Nanobody design against a DUF6265 protein

The starting design is a 125-residue nanobody that sits against the strands and nearby loops of its target, a DUF6265 domain-containing protein from Hyphomonadaceae. All structures and outcomes here are computed predictions rather than experimental measurements.

Starting design: QVQLQESGGGLVQPGGSLRLSCAASGLTVSDYDMGWFRQAPGKEREFVAMIFGSSDITDYADSVKGRFTISRDNGKNTVYLQMDSLKPEDTAVYYCAAAKYIFRFVTHAVAYDSWGQGTQVTVSS

Target: MKNYILSLTLLCGIAPSASATPPLNPYLTWMSGCWTSESSDYREVWSTDEGSYLFGYALSYDANGAVVFFEQMRIDLFPNDTLIQTFNAYPKGIGPSSFVRTEWDQALITFENAEHDYPQRIKYFATGNGLGAEISLIDGSQARRFEFVRCASN

Predicted structure:
């Protein structure tokens, strides 16, 4: 075992283990608040939470500003001392669906349900002053990316 | 006011092809999420295909993948559904639908706020 083994160990090393899973902020504080699409056709609101749950709702608008679709949501962060995080969706006129967290770091969280038709993967991530999302099939194909900005103060 | 007008339906034998058209007025098809749904008698409307606004990203129901292709022609403000290798189970009324912004529910009819009147597709020998 020579000097290259030491370098190889450094390349594969302990620092990547520190980045493997643990979020620096386990309460999704970068996700909280009011978010809108640039065209104001869509609004998504998440509670501020320092506990076990994030509650949210989403509204879709037609061209006249009337609400034509809504969804209620709940993210379970630490429910009942389990370490399983879920995204739970309760959309207008559709039965509820649940997605299990498969990825979580400081500025990103991913939820998956392989049995859902589409999407099977829901990803949220911070984008500087904004919130990003991506939906896709479970293998990442058919991905659509969304960009949200903070709601204006009314 | 938004209007969606489907055309191109008809009677076809198994293994045949049809192309459905959805001509839009009152909206620009490149700015809207556009979808095709179908409804057989006694069943709920089911998702067939969709194309996202401002992109060419598409999604298809598993039952039609590889056989159906959604596309749009911005110059004609029209969305198409090319249906190949048709089967008797594809028999339904086909509806064009539109919404300005759908995030997680692009495959669900309730998320679409504008609808055409439908065109009948019948696949039988």
């Amino acid at each position: 075992m020579k000097n290259y083994i030491l370098s190889l160990t450094l390349l594969c090393g302990i620092a990547p283990s520190a980045s493997a899973t643990p979020p620096l902020n386990p309460y999704l504080t970068w996700m909280s608040g009011c978010w809108t699409s640039e065209s104001s056709d869509y609004r998504e609101v998440w509670s501020t939470d320092e506990g076990s749950y994030l509650f949210g709702y989403a509204l879709s608008y037609d061209a006249n500003g009337a609400v034509v679709f809504f969804e209620q949501m709940r993210i379970d962060l630490f429910p009942n001392d389990t370490l399983i995080q879920t995204f739970n969706a309760y959309p207008k006129g559709i039965g509820p669906s649940s997605f299990v967290r498969t990825e979580w770091d400081q500025a990103l969280i991913t939820f998956e349900n392989a049995e859902h038709d589409y999407p099977q993967r829901i990803k949220y991530f911070a984008t500087g002053n904004g919130l990003g999302a991506e939906i896709s099939l479970i293998d990442g194909s058919q991905a659509r990316r969304f960009e949200f900005v903070r709601c204006a103060s009314n | 006011q938004v209007q969606l007008q489907e055309s191109g339906g008809g009677l076809v034998q198994p293994g045949g092809s049809l192309r459905l058209s959805c001509a839009a007025s009152g909206l620009t098809v490149s700015d809207y999420d556009m979808g095709w749904f179908r409804q057989a008698p006694g069943k709920e409307r089911e998702f067939v295909a969709m194309i996202f606004g401002s992109s060419d990203i598409t999604d298809y129901a598993d039952s039609v993948k590889g056989r159906f292709t959604i596309s749009r022609d911005n110059g004609k403000n029209t969305v198409y559904l090319q249906m190949d290798s048709l089967k008797p189970e594809d028999t339904a009324v086909y509806y064009c639908a539109a919404a300005k912004y759908i995030f997680r529910f692009v495959t669900h009819a309730v998320a679409y706020d504008s609808w055409g009147q439908g065109t009948q597709v019948t696949v039988s020998s």

Numbering is sequential along each chain, not by an antibody scheme. CDR3 supplies most of the interface: binder Tyr101 and Phe103 lie against target Tyr42, Phe146 and Phe148, binder Arg104 pairs with target Glu44 and Glu71, and binder Phe105 rests by target Phe69, Pro91 and Ile94. From CDR1 and CDR2, Asp33 and Phe52 meet target Arg144. All mutations are in the binder, and each design is built on and compared with the running best, initially the starting design.

1. Thr58Trp replaces a CDR2 residue that grazes target Gln142, and Thr107Arg a CDR3 residue hydrogen-bonded to target Asp117. The pair is predicted to strengthen binding and becomes the running best. Trp58 lies against Gln142, and Arg107 against target Asp117 and Tyr118. A positive charge plausibly suits the neighbouring aspartate, though either mutation could be responsible.

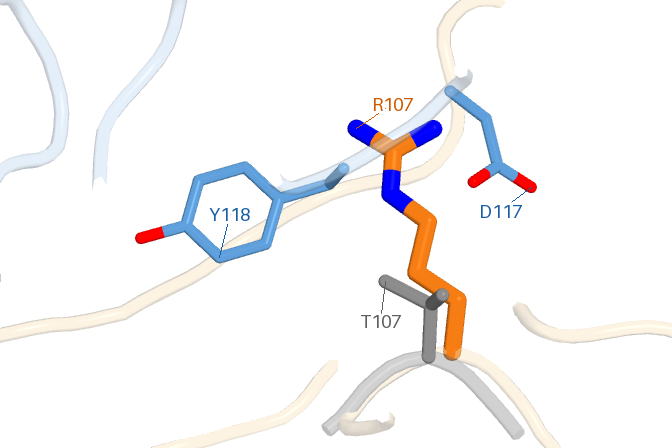
Thr107Arg beside target Asp117 and Tyr118, with the old side chain gray, the new one orange and target residues blue. These views use one predicted model apiece and draw its polar contacts as dashes; some don't hold up in repeat predictions, and the text doesn't count them.

2. Arg104Ser and Phe105Tyr alter CDR3 neighbours. Arg104 forms salt bridges with target Glu44 and Glu71 and a hydrogen bond with Tyr124; Phe105 touches target Phe69, Glu71, Pro91 and Ile94. Binding is predicted to weaken, and both are dropped. Tyr105 keeps the ring's contacts and adds a hydrogen bond to Glu71, but Ser104 reaches only target Pro119. Losing the charge pairing probably outweighs the new bond.

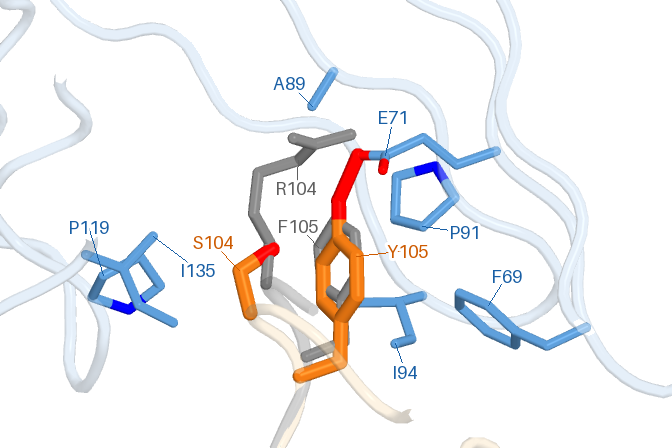
Arg104Ser and Phe105Tyr with target Phe69, Glu71, Pro91, Ile94 and Pro119.

3. Val110Ile enlarges a CDR3 side chain resting on target Phe69 and Ile94. Predicted binding is essentially unchanged, so valine stays. Ile110 meets target Lys92, Gly93 and Ile94 but leaves Phe69, apparently an even trade.

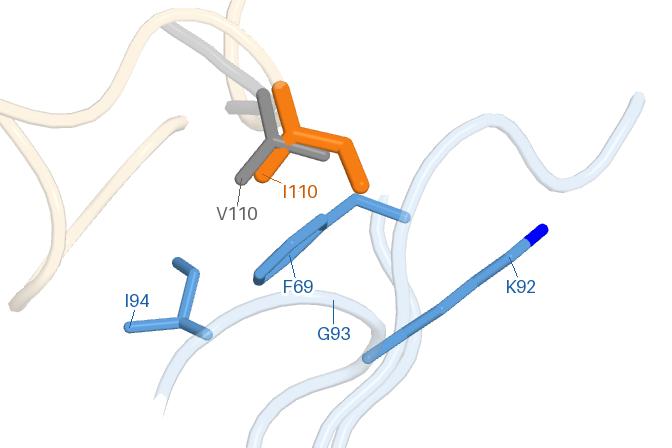
Val110Ile near target Phe69, Lys92, Gly93 and Ile94.

4. Tyr32Val changes a CDR1 residue that brushes target Ala63, while Phe105Met replaces the ring against target Phe69, Glu71, Pro91 and Ile94. This design is predicted to weaken binding and is set aside. Val32 has no consistent partner, and Met105 retains only Phe69 and Pro91. A flexible chain may cover this patch less well than a ring, although position 32 could contribute.

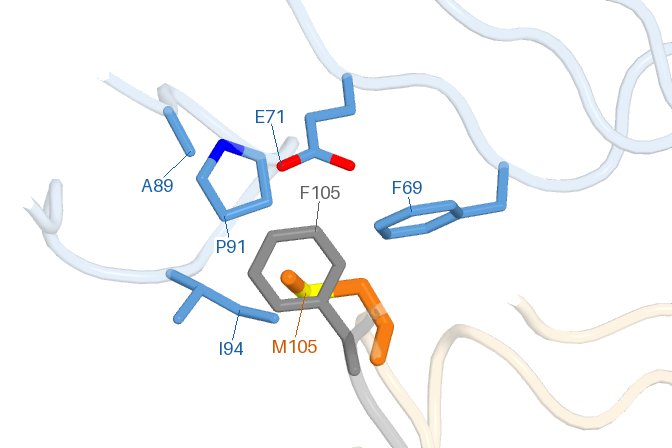
Phe105Met among target Phe69, Glu71, Pro91 and Ile94.

5. Gly53Tyr adds a large side chain where CDR2 only skims target Arg144. The mutation is predicted to weaken binding, and glycine remains. Tyr53 contacts Arg144 and binder Phe52 gains target Tyr118, so the contacts do not explain the loss. The loop may need glycine's backbone freedom.

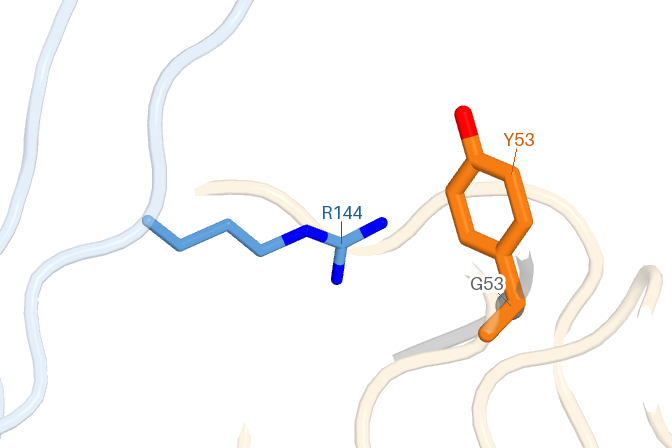
Gly53Tyr next to target Arg144.

6. Phe52Arg replaces the CDR2 ring lying on target Arg144, and Asp113Asn neutralizes a CDR3 residue touching target Val68. Together they are predicted to weaken binding greatly, and neither is kept. No reliable binding arrangement emerges. Repulsion between Arg52 and the target arginine is a plausible cause, but the two mutations are not separated.

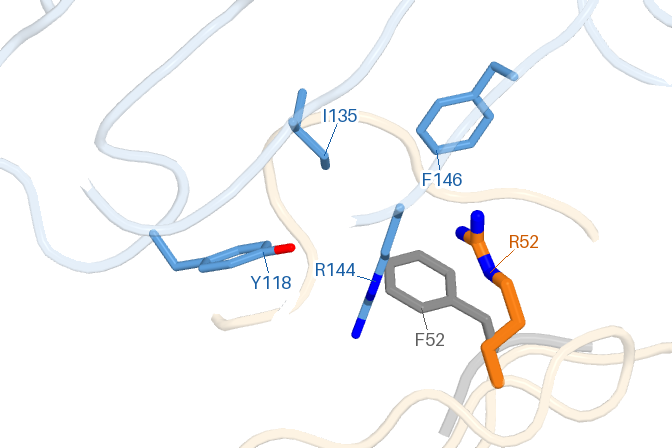
Phe52Arg with target Tyr118, Ile135, Arg144 and Phe146.

7. Tyr32Phe removes a hydroxyl from the residue near target Ala63, and Phe105Leu exchanges the ring touching target Phe69, Glu71, Pro91 and Ile94. Binding is predicted to weaken, leaving the running best in place. Phe32 makes no lasting contact, and Leu105 loses Glu71 and Ile94. The resemblance to methionine suggests a preference for a ring, though position 32 again changes too.

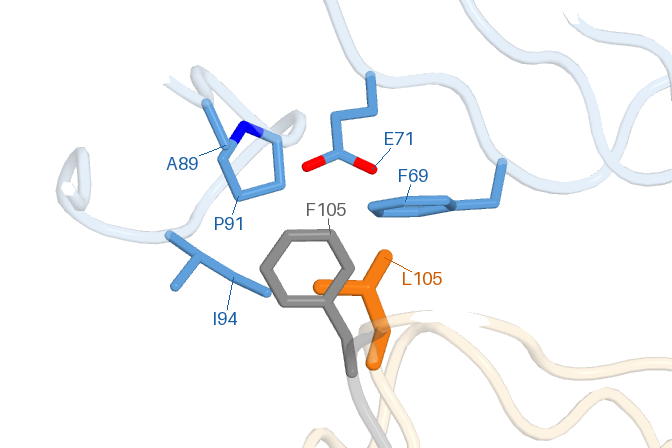
Phe105Leu among target Phe69, Glu71, Pro91 and Ile94.

8. Phe103Glu changes the CDR3 residue nestled among target Tyr42, Ala133, Ile135, Phe146 and Phe148, and Asp113Gln the one beside target Val68. The combination is predicted to weaken binding sharply and is discarded. The nanobody cannot be placed with confidence. Burying a carboxylate in this hydrophobic pocket is probably costly, whatever Gln113 contributes.

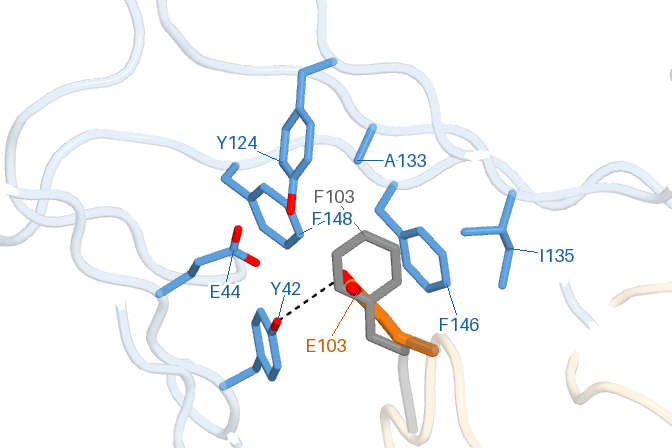
Phe103Glu with target Tyr42, Glu44, Ile135, Phe146 and Phe148.

9. Phe103Asp alone replaces the same ring, in the pocket around target Tyr42, Ile135 and Phe146. It is predicted to weaken binding severely, so phenylalanine stays. The modelled complex is too uncertain to assign contacts, but an acid here is enough for a large loss. It would likely shed water without compensation, and target Glu44 may repel it.

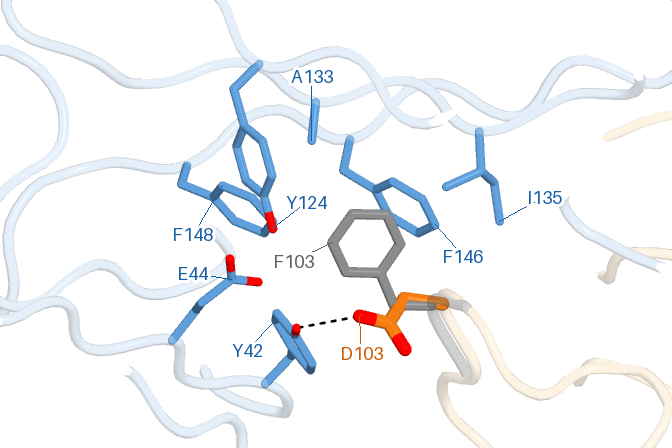
Phe103Asp with target Tyr42, Glu44, Ile135, Phe146 and Phe148.

10. Phe52Gln replaces the ring on target Arg144. Tyr101Ser shortens a CDR3 residue that touches target Ser37, Asp41, Tyr42 and Phe146 and has a backbone hydrogen bond with Ser60. These mutations are predicted to weaken binding and are not carried forward. Gln52 still meets Arg144, whereas Ser101 keeps only Asp41 and the backbone bond, making lost aromatic packing at 101 the likelier cause.

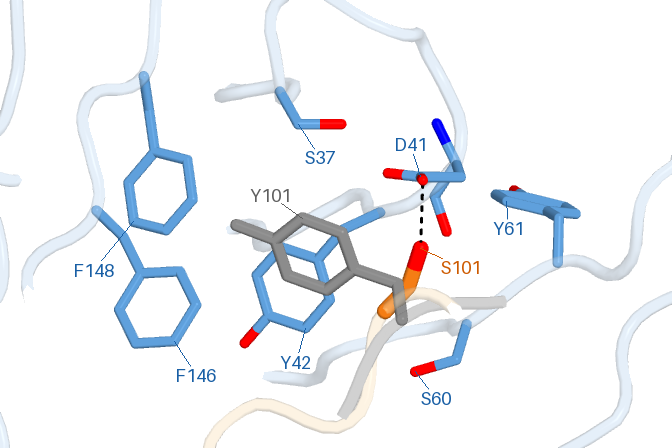
Tyr101Ser beside target Ser37, Asp41, Tyr42, Ser60 and Phe146.

11. Ile57Met alters a CDR2 residue in slight contact with target Gln142 and Ala143. Arg104Tyr replaces the partner of target Glu44, Glu71, Phe87, Ile122 and Tyr124. Binding is predicted to weaken greatly, and the running best stands. With no dependable structure the cause is uncertain, but a bulky, neutral ring cannot reproduce arginine's salt bridges.

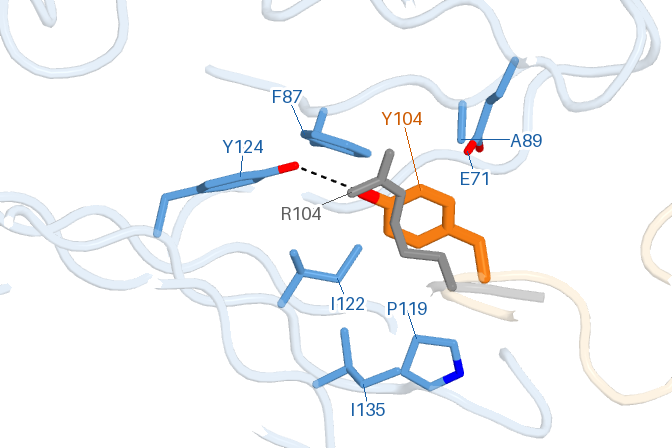
Arg104Tyr with target Glu71, Phe87, Ile122 and Tyr124.

12. Phe52Glu puts an acid in place of the ring against target Arg144. The mutation is predicted to strengthen binding and joins the running best. Glu52 keeps that contact and adds a salt bridge, while binder Phe103 gains a backbone hydrogen bond to the same arginine. Complementary charge probably explains the gain, even though binder Arg104 loses its bonds to target Glu44 and Tyr124 in this model.

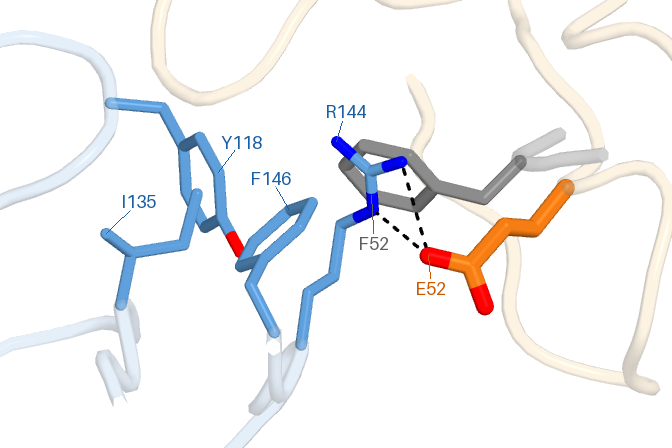
Phe52Glu with target Tyr118, Ile135, Arg144 and Phe146.

13. Tyr101Phe removes the hydroxyl from the ring touching target Ser37, Asp41, Tyr42 and Phe146. Binding is predicted to strengthen, and the mutation is carried forward. Phe101 keeps those neighbours and adds target Phe148. Its backbone bond with target Ser60 disappears, while binder Ile102 gains one with target Arg144. The less polar ring may settle better against this aromatic surface.

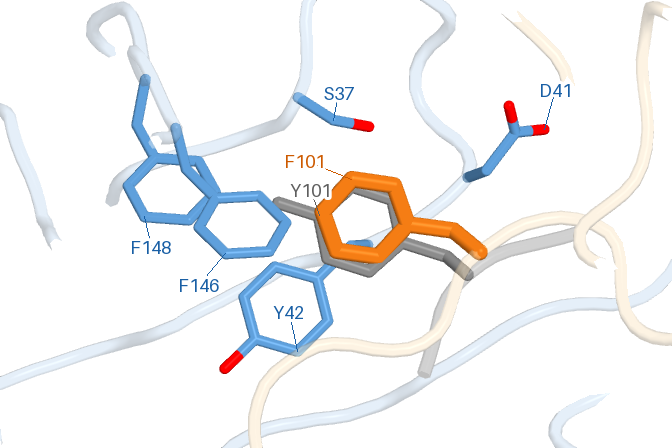
Tyr101Phe beside target Ser37, Asp41, Tyr42, Phe146 and Phe148.

14. Phe101Ser replaces the ring spanning target Ser37, Asp41, Tyr42, Phe146 and Phe148, and Val110Ile extends the residue on target Phe69 and Ile94. The pair is predicted to weaken binding substantially and is rejected. Ser101 holds only Asp41 and a backbone bond to target Ser60, while Ile110 adds target Lys92 and Gly93. Binder Arg107 also loses a salt bridge with target Asp117. Since Val110Ile alone made little difference earlier, the missing ring is the probable cause.

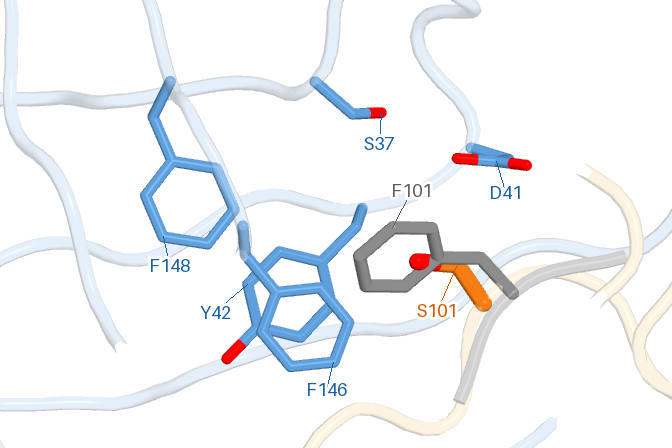
Phe101Ser beside target Ser37, Asp41, Tyr42, Phe146 and Phe148.

15. Phe103Met changes the ring now touching target Tyr42, Ala133, Ile135 and Phe146. It is predicted to leave binding about the same, so Phe103 is retained. Met103 contacts target Tyr42, Phe146 and Phe148 and preserves the backbone bond to Arg144. This pocket seems to need hydrophobic bulk more than aromaticity.

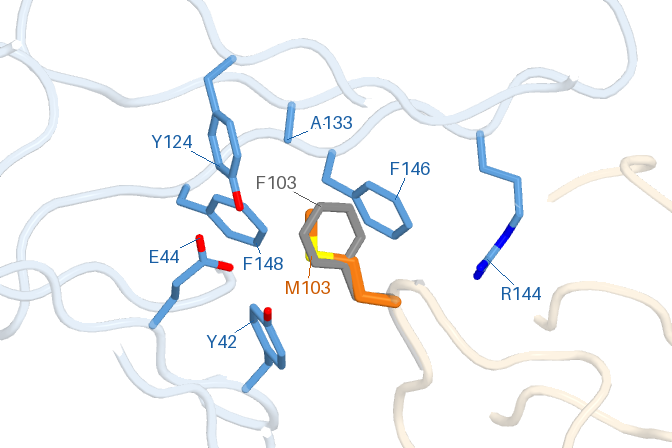
Phe103Met with target Tyr42, Ala133, Arg144, Phe146 and Phe148.

16. Trp58Thr reverts a residue that now lacks any stable target contact, and Phe105Tyr adds a hydroxyl to the ring on target Phe69, Glu71, Pro91 and Ile94. Predicted to strengthen binding, this design becomes the running best. Thr58 grazes target Gln142, while Tyr105 preserves the packing and hydrogen-bonds to Glu71. That bond plausibly pays off with binder Arg104 present, unlike in design 2, though the reversion may also help.

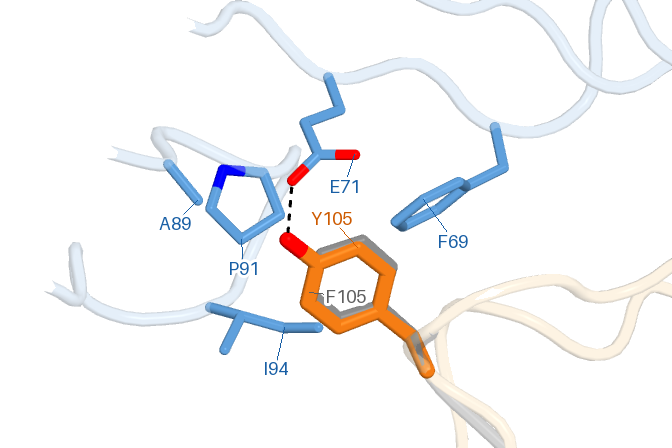
Phe105Tyr among target Phe69, Glu71, Pro91 and Ile94.

17. Tyr105Ile substitutes a branched chain for the ring that touches target Phe69, Pro91 and Ile94 and bonds to Glu71. The change is predicted to weaken binding, so tyrosine stays. Ile105 reaches the same residues without the hydrogen bond, and binder Arg104 loses target Pro119 and Ile122. Tyrosine may both supply a polar link and help position the loop.

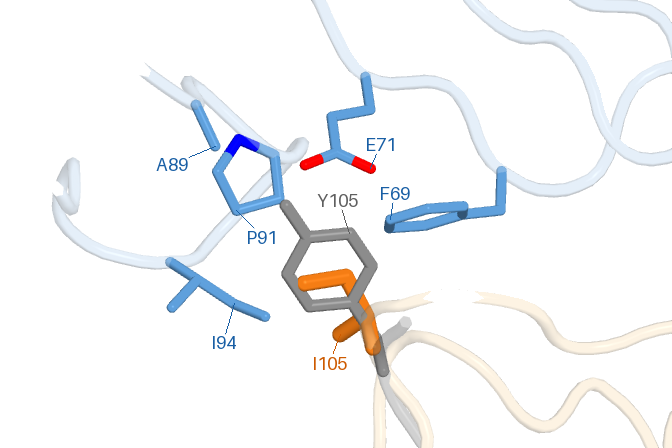
Tyr105Ile among target Phe69, Glu71, Pro91 and Ile94.

18. Val106Asn changes a CDR3 residue against target Tyr118 and Arg144, and Arg107Thr one that pairs with target Asp117 and leans on Tyr118. Binding is predicted to weaken sharply, and neither is adopted. Asn106 hydrogen-bonds to Arg144 but leaves Tyr118, which Thr107 only brushes. The Asp117 salt bridge disappears, as does that between binder Asp33 and Arg144. These losses probably outweigh a new bridge from binder Lys100 to target Asp41, with each mutation's share unresolved.

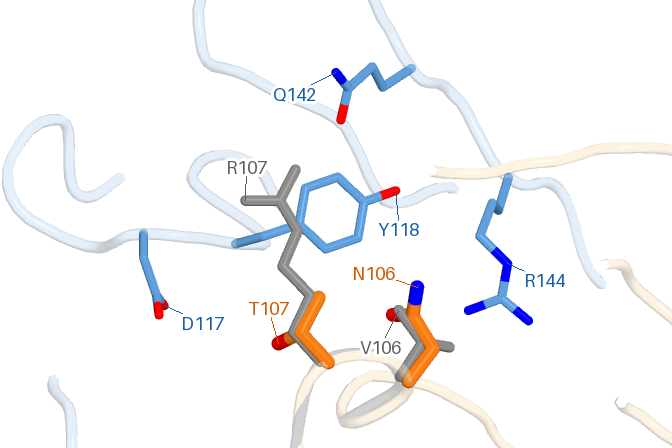
Val106Asn and Arg107Thr with target Asp117, Tyr118, Gln142 and Arg144.

The overall best is design 16, which differs from the start by Phe52Glu, Tyr101Phe, Phe105Tyr and Thr107Arg. Together these are predicted to strengthen binding greatly, and the interface is modelled with confidence.

Final design: QVQLQESGGGLVQPGGSLRLSCAASGLTVSDYDMGWFRQAPGKEREFVAMIEGSSDITDYADSVKGRFTISRDNGKNTVYLQMDSLKPEDTAVYYCAAAKFIFRYVRHAVAYDSWGQGTQVTVSS

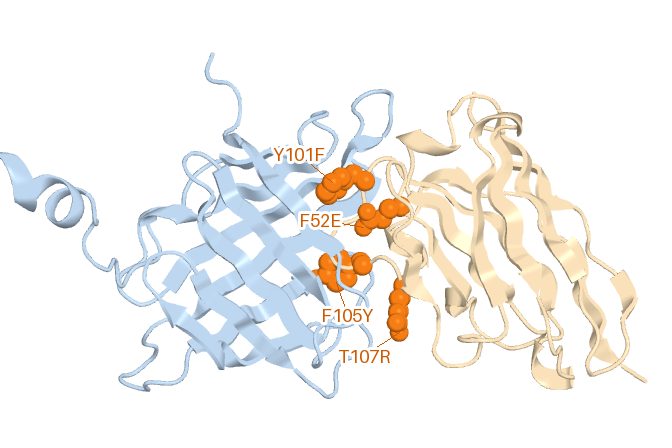
The final complex, with the target pale blue, the binder pale orange and side chains that differ from the start as orange spheres.

The predictions favor a binder whose CDR3 carries the interface, with hydrophobic side chains against target Tyr42, Phe146 and Phe148. At binder position 101, phenylalanine is preferred to tyrosine, while at 103 phenylalanine and methionine do about equally well. Position 105 appears best served by tyrosine, which covers target Phe69, Pro91 and Ile94 and hydrogen-bonds to Glu71.

Around this core, the predictions favor matched charges. Binder Glu52 joins Asp33 at target Arg144, binder Arg104 faces target Glu44 and Glu71, and binder Arg107 meets target Asp117, with binder Val106 alongside on target Tyr118. Of these, only Glu52 is tested alone; support for 104, 106 and 107 comes from paired mutations.

The predictions disfavor an acid at 103, isoleucine at 105 and tyrosine in place of Gly53. Paired mutations also argue against serine at 101, methionine or leucine at 105, arginine at 52 and losing either of these CDR3 arginines. Extra contact alone, as at 53, brings no expected gain in binding: the side chain has to suit the shape and charge of the surface it meets.